# Shaping a minibinder against SarZ

The starting design is a 63-residue minibinder with three helices. Its target is the HTH-type transcriptional regulator SarZ, or possibly one domain of it.

Target sequence: MNEDFKQVNDQLVRVFNDILTIEETELKKSEFKDLSIKEMHTIEAIGLHDTKTTSEVAKNLSITVGTLTVAINNLVKKNYVERVRSKEDRRVVMLKLTNRGRLCYRVHQNFHKKMVEAALTDMGDEEKQALIKGLGSLHEFLKEFY

Starting binder: VSEVTEADRRRARRLARRYLEAKAKGKNGKKVLSLDELAEVVDIFLAEDDREEADDVLDAILQ

Folding the sequences together gives this model.
Amino acid sequence: MNEDFKQVNDQLVRVFNDILTIEETELKKSEFKDLSIKEMHTIEAIGLHDTKTTSEVAKNLSITVGTLTVAINNLVKKNYVERVRSKEDRRVVMLKLTNRGRLCYRVHQNFHKKMVEAALTDMGDEEKQALIKGLGSLHEFLKEFY
Amino acid sequence: VSEVTEADRRRARRLARRYLEAKAKGKNGKKVLSLDELAEVVDIFLAEDDREEADDVLDAILQ
Repeated sequence: MNEDFKQVNDQLVRVFNDILTIEETELKKSEFKDLSIKEMHTIEAIGLHDTKTTSEVAKNLSITVGTLTVAINNLVKKNYVERVRSKEDRRVVMLKLTNRGRLCYRVHQNFHKKMVEAALTDMGDEEKQALIKGLGSLHEFLKEFY
Repeated sequence: VSEVTEADRRRARRLARRYLEAKAKGKNGKKVLSLDELAEVVDIFLAEDDREEADDVLDAILQ
């Protein structure tokens, strides 16, 4: 009987669901409560300093360009994202965060950093390294199937 | 915005102080600084490696 595998599965499902719930709760309490969690993840995928095409962002999120375009239109309307012309080819339209989008990104990043620091406060170095390695291995495994 | 002047730094610190003082009194921060102004203040602090000041502003926005 694989008690360890059942326990790992239960903890993964619980932790991921809890993280998503906490993220949504904090977002709705914030200055950025007009955003959905999916819109917040789109802001994160665009990033602070690079311009990216819609296709690049859709690939990073593992969604269709059509699905992403709906989210981008809403984010542009809400003044979190803007469309800009490529410096290399002015006919190419790129995505970029506005000042508001960058602030949202930094606030959310800061929240995650503090949450993780608090969660890891009582772990020894060996435990932290094991967690990092385990999560990294899981991420690479999942990335290969999708 | 790679070249932050001393005037920019002084302004950022003044705006941050005003915002943080208002938030400490329970006031609506939007009435003190817009989100765009807050974004510029944080960008200036981070460009100047003033991480503690940036974090104070970011924490206050979450409240």

The binder sets its second and third helices against the target helix running from N99 to K114. Binder residues L35, A39, V42, L58, I61 and L62 cover a greasy strip formed by the target's L103, V107 and F111. Around it, the binder's D43 pairs with target R102 and R106, D59 with target K114, and K30 with E31 in a target loop.

All structures and binding changes here come from computer prediction, not laboratory measurement. Every mutation is in the binder, and each trial is built on and compared with the best design so far.

## 1. What does serine do at position 59?

Changing D to S at position 59 is predicted to be neutral. The aspartate hydrogen-bonds to the target's N110 and forms a salt bridge with its K114. Serine hydrogen-bonds to both, which may compensate for the lost charge. The starting design stays in place.

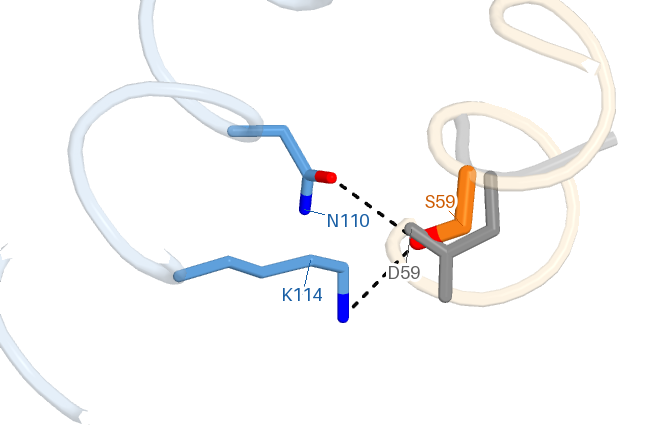
D to S at position 59 beside target N110 and K114, with the old side chain gray, the new one orange and target residues blue. Here and below, any dashes link polar atoms that lie close in one sampled model; the text goes by what most predictions agree on, which may be fewer bonds.

## 2. What happens when positions 23, 30, 36 and 55 change?

The mutations K to A at position 23, K to E at 30, D to Y at 36 and D to S at 55 are predicted to destabilize the complex greatly, leaving no reliable binding mode. Of the original residues, only K30 has a substantial contact, its salt bridge to target E31. A glutamate there could repel that partner, though the other mutations may contribute.

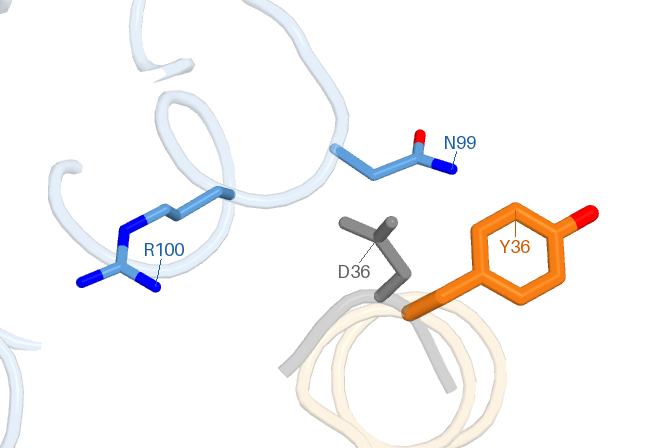
D to Y at position 36, near target N99 and R100.

## 3. How does histidine fare at position 51?

With R to H at position 51, the modelled interaction is essentially unchanged. Histidine removes a positive charge near the target's K113 but makes no lasting contact itself, and binder D59 stops resting against target K114. Relieving this apparent repulsion brings no net gain, so arginine stays.

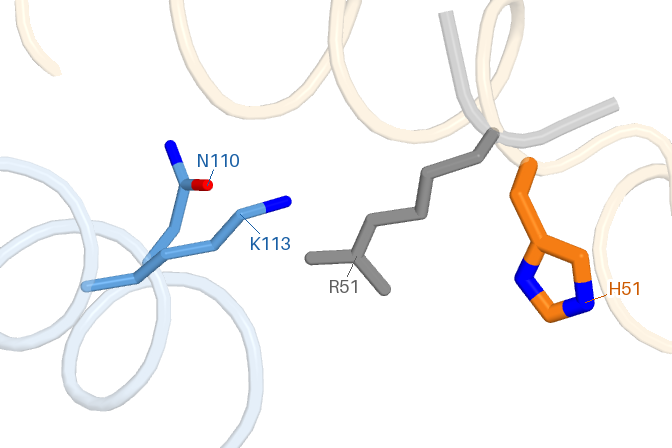
R to H at position 51, with target N110 and K113.

## 4. What does a longer acid do at position 43?

Changing D to E at position 43 is predicted to stabilize the complex. Both acids form salt bridges with the target's R102 and R106, so the extra methylene may simply let the carboxylate meet them more comfortably. Binder L35 loses its contact with target R100, but the variant still becomes the best design so far.

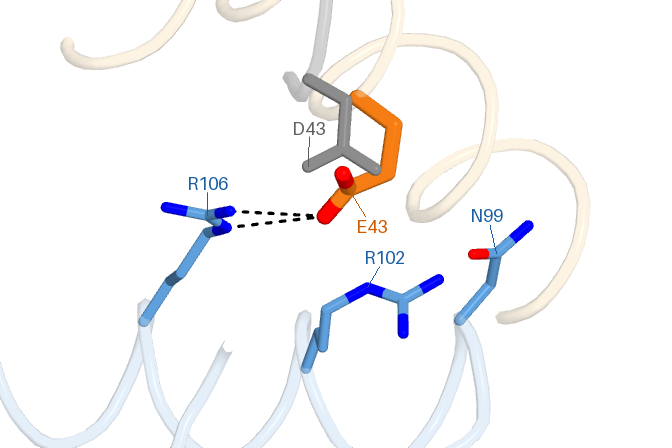
D to E at position 43, with target N99, R102 and R106.

## 5. What follows from changing positions 30, 61 and 62?

With K to Q at position 30, I to A at 61 and L to Q at 62, the modelled interface improves. Q30 trades a salt bridge for hydrogen bonds to target E31, including its backbone, and removes a positive charge near target K33. A61 gives up isoleucine's contact with target L103 but forms a backbone-to-backbone hydrogen bond with E31. Q62 still lies against target F111.

Elsewhere, binder K23 gains a salt bridge to E31, while L35 and L38 meet target R100 and L103, respectively. Less bulk may let the target loop settle closer, although no single mutation can take the credit. All three carry forward.

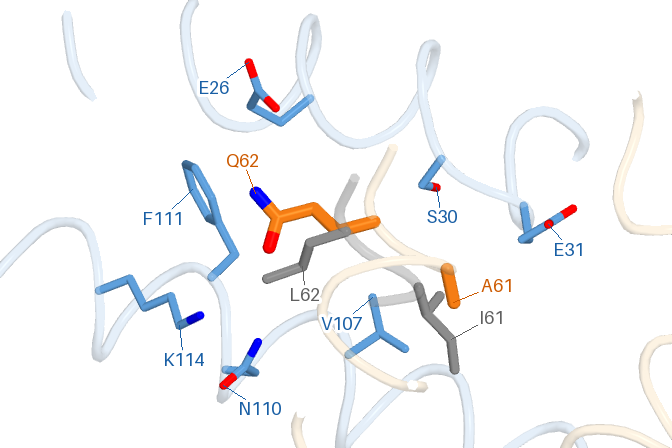
L to Q at position 62 and I to A at 61, with target residues including E31, V107 and F111.

## 6. How do new residues at 23, 30 and 58 fare?

Together, K to R at position 23, Q to E at 30 and L to H at 58 are predicted to be severely damaging, and the binder cannot be placed with confidence. R23 keeps its positive charge, but E30 puts an acid where glutamine bonded to target E31. Histidine is also more polar than the leucine that lay across target R106, V107 and N110. Either change could be responsible.

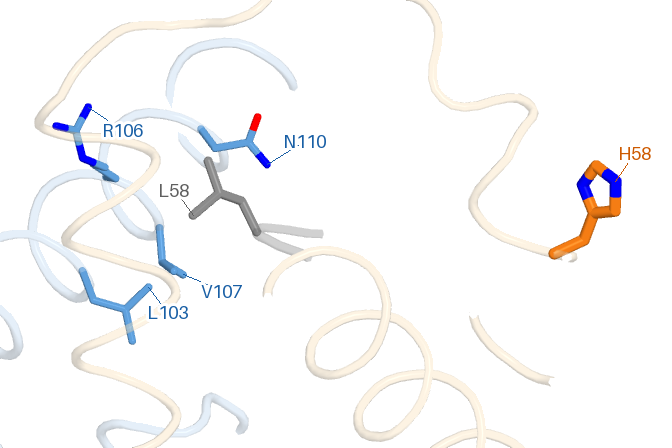
L to H at position 58, overlaid on the earlier design's pose, with target L103, R106, V107 and N110.

## 7. What about positions 3, 39, 46 and 55?

The modelled interaction gets stronger with E to N at position 3, A to G at 39, L to E at 46 and D to N at 55. E46 keeps leucine's contact with target R106 and adds a salt bridge, a plausible source of the gain. G39 only grazes target N99 and L103, N55 brushes target N110, and N3 has no persistent partner.

Binder D36 also gains a hydrogen bond to target N79, and E43 nestles against target R102. The contributions cannot be separated, and all four mutations enter the best design so far.

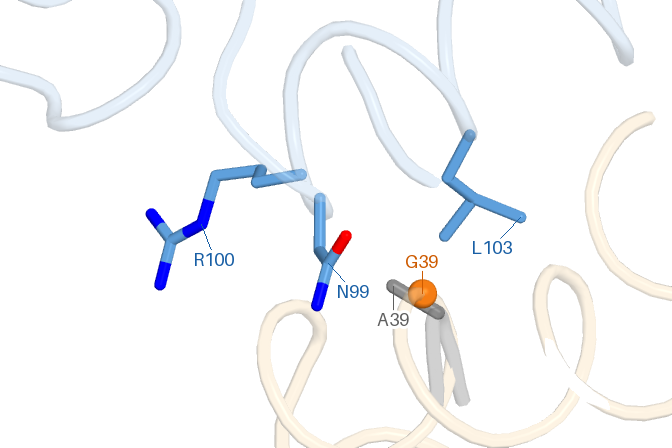
A to G at position 39, with target N99, R100 and L103.

## 8. Do positions 2, 25 and 53 affect the interface?

The mutations S to P at position 2, K to R at 25 and E to S at 53 are predicted to be tolerated, with no real gain. None of these residues keeps a contact with the target before or after, which fits the flat result. They are not retained.

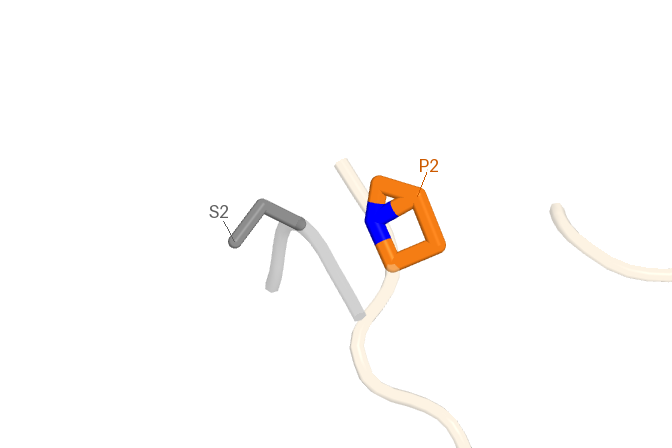
S to P at position 2, with no target residue near enough to draw.

## 9. What does alanine do at position 41?

Changing V to A at position 41 is predicted to be deleterious. Neither residue holds on to the target, so the contacts do not explain this. Valine may support the binder's own fold, and it stays.

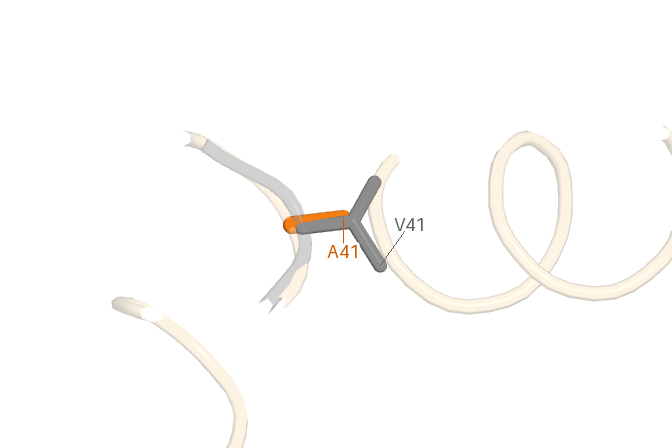
V to A at position 41, with no target residue close enough to show.

## 10. What happens when charges change at 8, 51 and 59?

The modelled interface deteriorates with D to Q at position 8, R to E at 51 and D to S at 59. E51 gains a salt bridge to target K113, while S59 replaces its bridge to target K114 with a hydrogen bond. Position 8 has no target partner, and binder E43 loses its snug fit against target R102. Serine alone was neutral in an earlier background, so the cause is unclear, but an added salt bridge evidently need not improve a design.

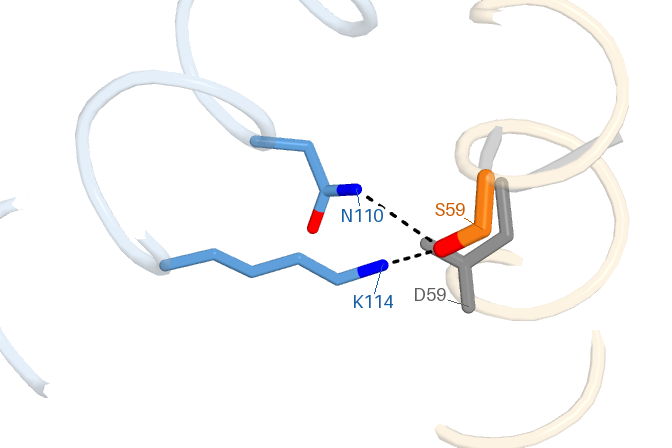
D to S at position 59, with target N110 and K114.

## 11. Does the last residue's length matter?

Shortening Q to N at position 63 is predicted to be neutral. Both amides only skim the target's K29, so there seems little to gain or lose. Glutamine remains.

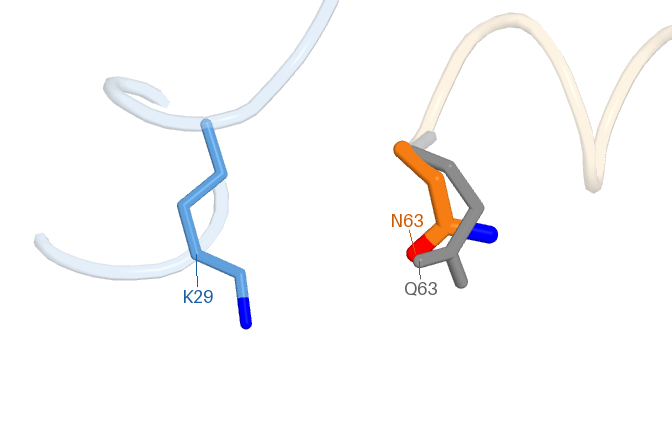
Q to N at position 63, near target K29.

## 12. How do mutations at 30, 38, 42 and 58 play out?

The combination of Q to Y at position 30, L to R at 38, V to A at 42 and L to F at 58 is predicted to destabilize the complex sharply. No dependable arrangement emerges. L38 and V42 both covered target L103, so a charge at one and less bulk at the other could spoil that greasy contact. The aromatic rings may also crowd target E31 and V107.

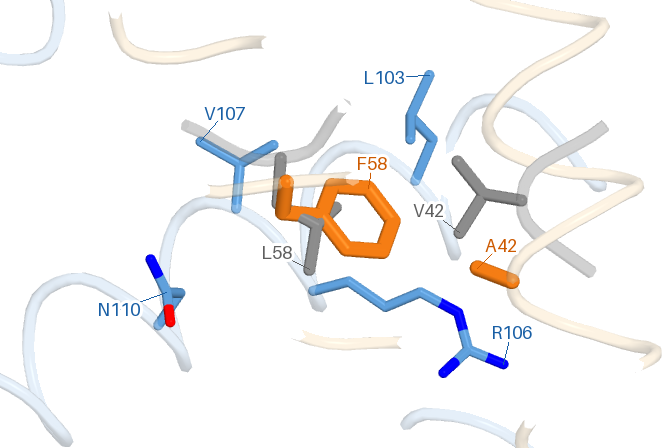
L to F at position 58 and V to A at 42, with target L103, R106, V107 and N110.

## 13. What do two tryptophans and an asparagine do?

With L to W at position 35, E to W at 43 and Q to N at 62, the modelled interaction gets much weaker and the binder's position becomes uncertain. L35 fitted among target E31, F32 and R100, where tryptophan may be too large. W43 cannot form salt bridges with target R102 and R106, and N62 may fall short of target V107 and F111.

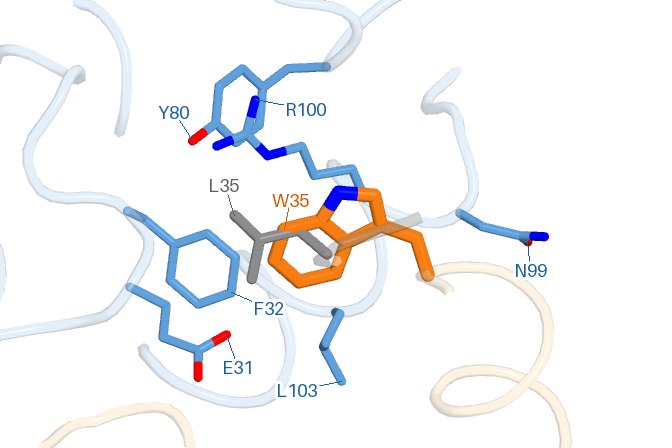
L to W at position 35, with target residues including E31, F32, R100 and L103.

## 14. What comes of changing positions 40, 58 and 61?

Changing E to T at position 40, L to S at 58 and A to R at 61 is predicted to be highly deleterious, with no trustworthy model of the complex. E40 had only a glancing contact with target N99, so the others are likelier causes. Serine removes greasy bulk beside target V107, and arginine needs room where the binder's backbone met target E31.

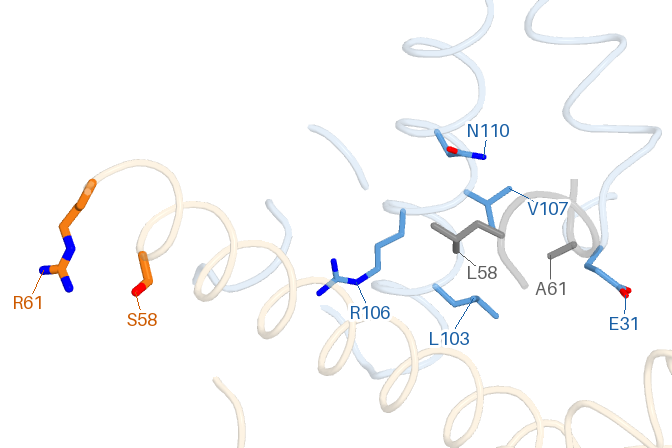
L to S at position 58 and A to R at 61, overlaid on the earlier design's pose, with target E31, L103, R106, V107 and N110.

## 15. How does leucine compare with alanine at position 61?

On its own, A to L at position 61 is predicted to destabilize the complex. Leucine touches target E31, L103 and V107, much as the starting isoleucine did, and binder Q30 gains contact with E31. However, the backbone hydrogen bond to E31 disappears, along with binder Y19's hydrogen bond to it and L38's contact with L103. The bulk seems to prop the partners apart, so alanine stays.

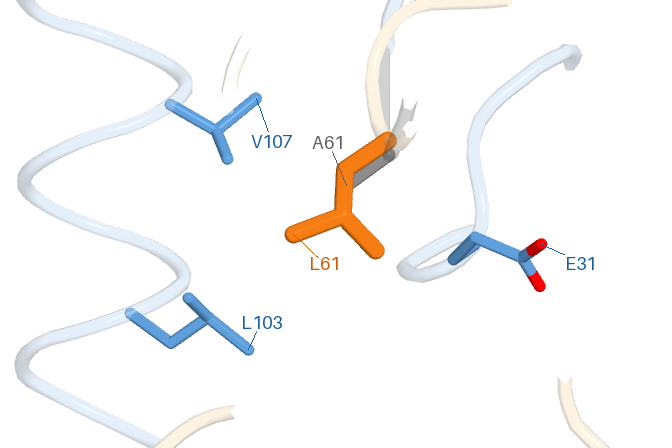
A to L at position 61, with target E31, L103 and V107.

## 16. What if three acids become neutral and position 62 becomes aromatic?

The modelled interface deteriorates greatly with D to T at position 36, E to Q at 46, D to S at 59 and Q to Y at 62. Salt bridges to target R100, R106 and K114 vanish, as does the hydrogen bond to target N79, although the new residues hydrogen-bond to target R100, R106 and N110. Y62 reaches target E26 as well as V107 and F111. Losing several acids opposite a positively charged helix is a plausible cause, but the tyrosine could contribute.

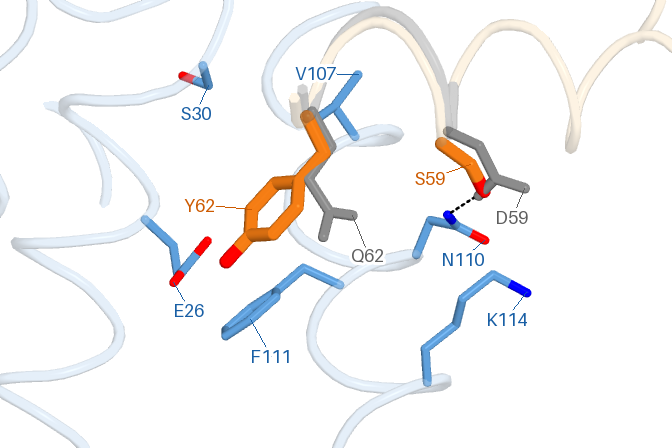
Q to Y at position 62 and D to S at 59, with target residues including E26, V107, N110, F111 and K114.

## 17. How do positions 19, 29 and 30 respond together?

The mutations Y to F at position 19, G to N at 29 and Q to K at 30 are predicted to be damaging. F19 still touches target E31 but lacks the hydroxyl that bonded to it. K30 loses glutamine's hydrogen bonds without recovering the starting design's salt bridge. N29 does gain a hydrogen bond to E31, apparently too little to compensate.

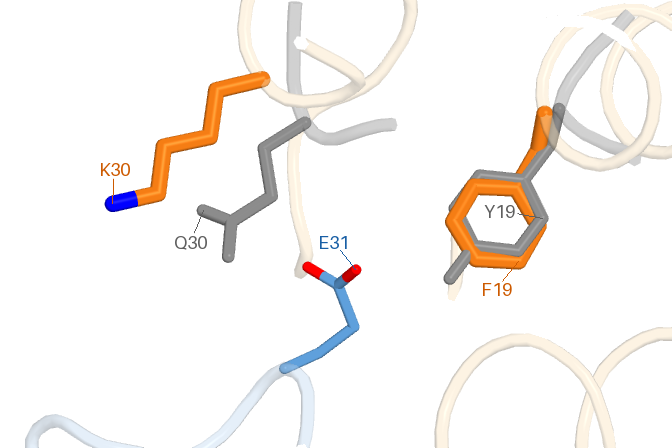
Y to F at position 19 and Q to K at 30, around target E31.

## 18. What results from mutations at 19, 30, 35 and 46?

With Y to E at position 19, Q to R at 30, L to V at 35 and E to L at 46, the modelled interaction gets far weaker, and no convincing binding mode remains. E19 could repel target E31, R30 may not reproduce glutamine's hydrogen bonds, and V35 offers less bulk beside target F32. L46 gives up the salt bridge to target R106, though leucine there was compatible with a bound model in earlier designs.

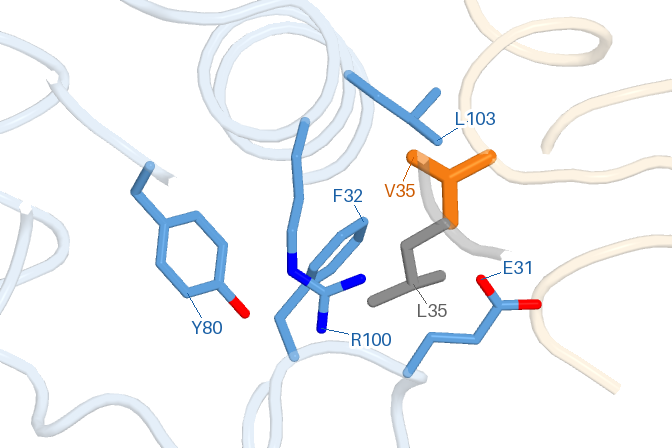
L to V at position 35, with target E31, F32, Y80, R100 and L103.

## What SarZ wants from a binder

The best design overall is the one from trial 7, which also carries the mutations from trials 4 and 5. Its modelled interface is confident and greatly improved over the start.

Final binder: VSNVTEADRRRARRLARRYLEAKAKGKNGQKVLSLDELGEVVEIFEAEDDREEANDVLDAAQQ

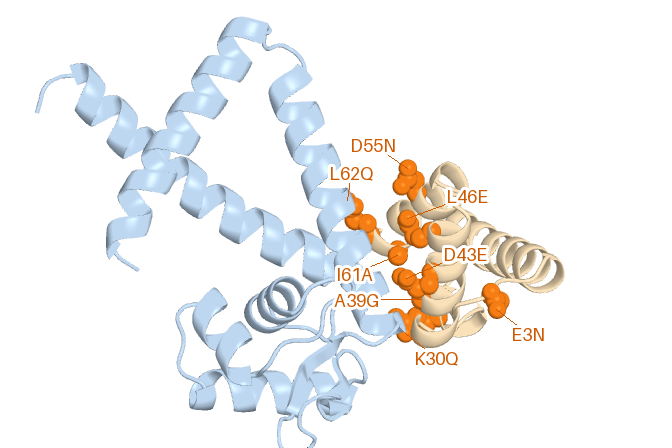
The final complex, with the target pale blue, the binder pale orange and side chains that differ from the start as orange spheres.

The predictions favor a greasy center of moderately sized side chains: binder L38 and V42 over target L103, L58 over V107, and L35 beside F32. Binder Q62 is enough to cover target F111. Every variant that replaces L35 or L58 fares far worse, although each carries other mutations too.

Around that center, they favor acids facing the target's basic residues: binder D36 toward R100, E43 toward R102 and R106, E46 toward R106, and D59 toward K114. Glutamate at 43 is the only gain traced to a single mutation, while position 59 can tolerate serine.

At target E31, the models favor a close polar fit from binder Y19, K23 and Q30, with a small alanine at 61 that lets the backbones hydrogen-bond. They argue against bulk at 61, trimming V41 and neutralizing several interface acids at once. Acids beside E31 and large or polar replacements in the greasy center also look risky, though that evidence comes only from combined mutations.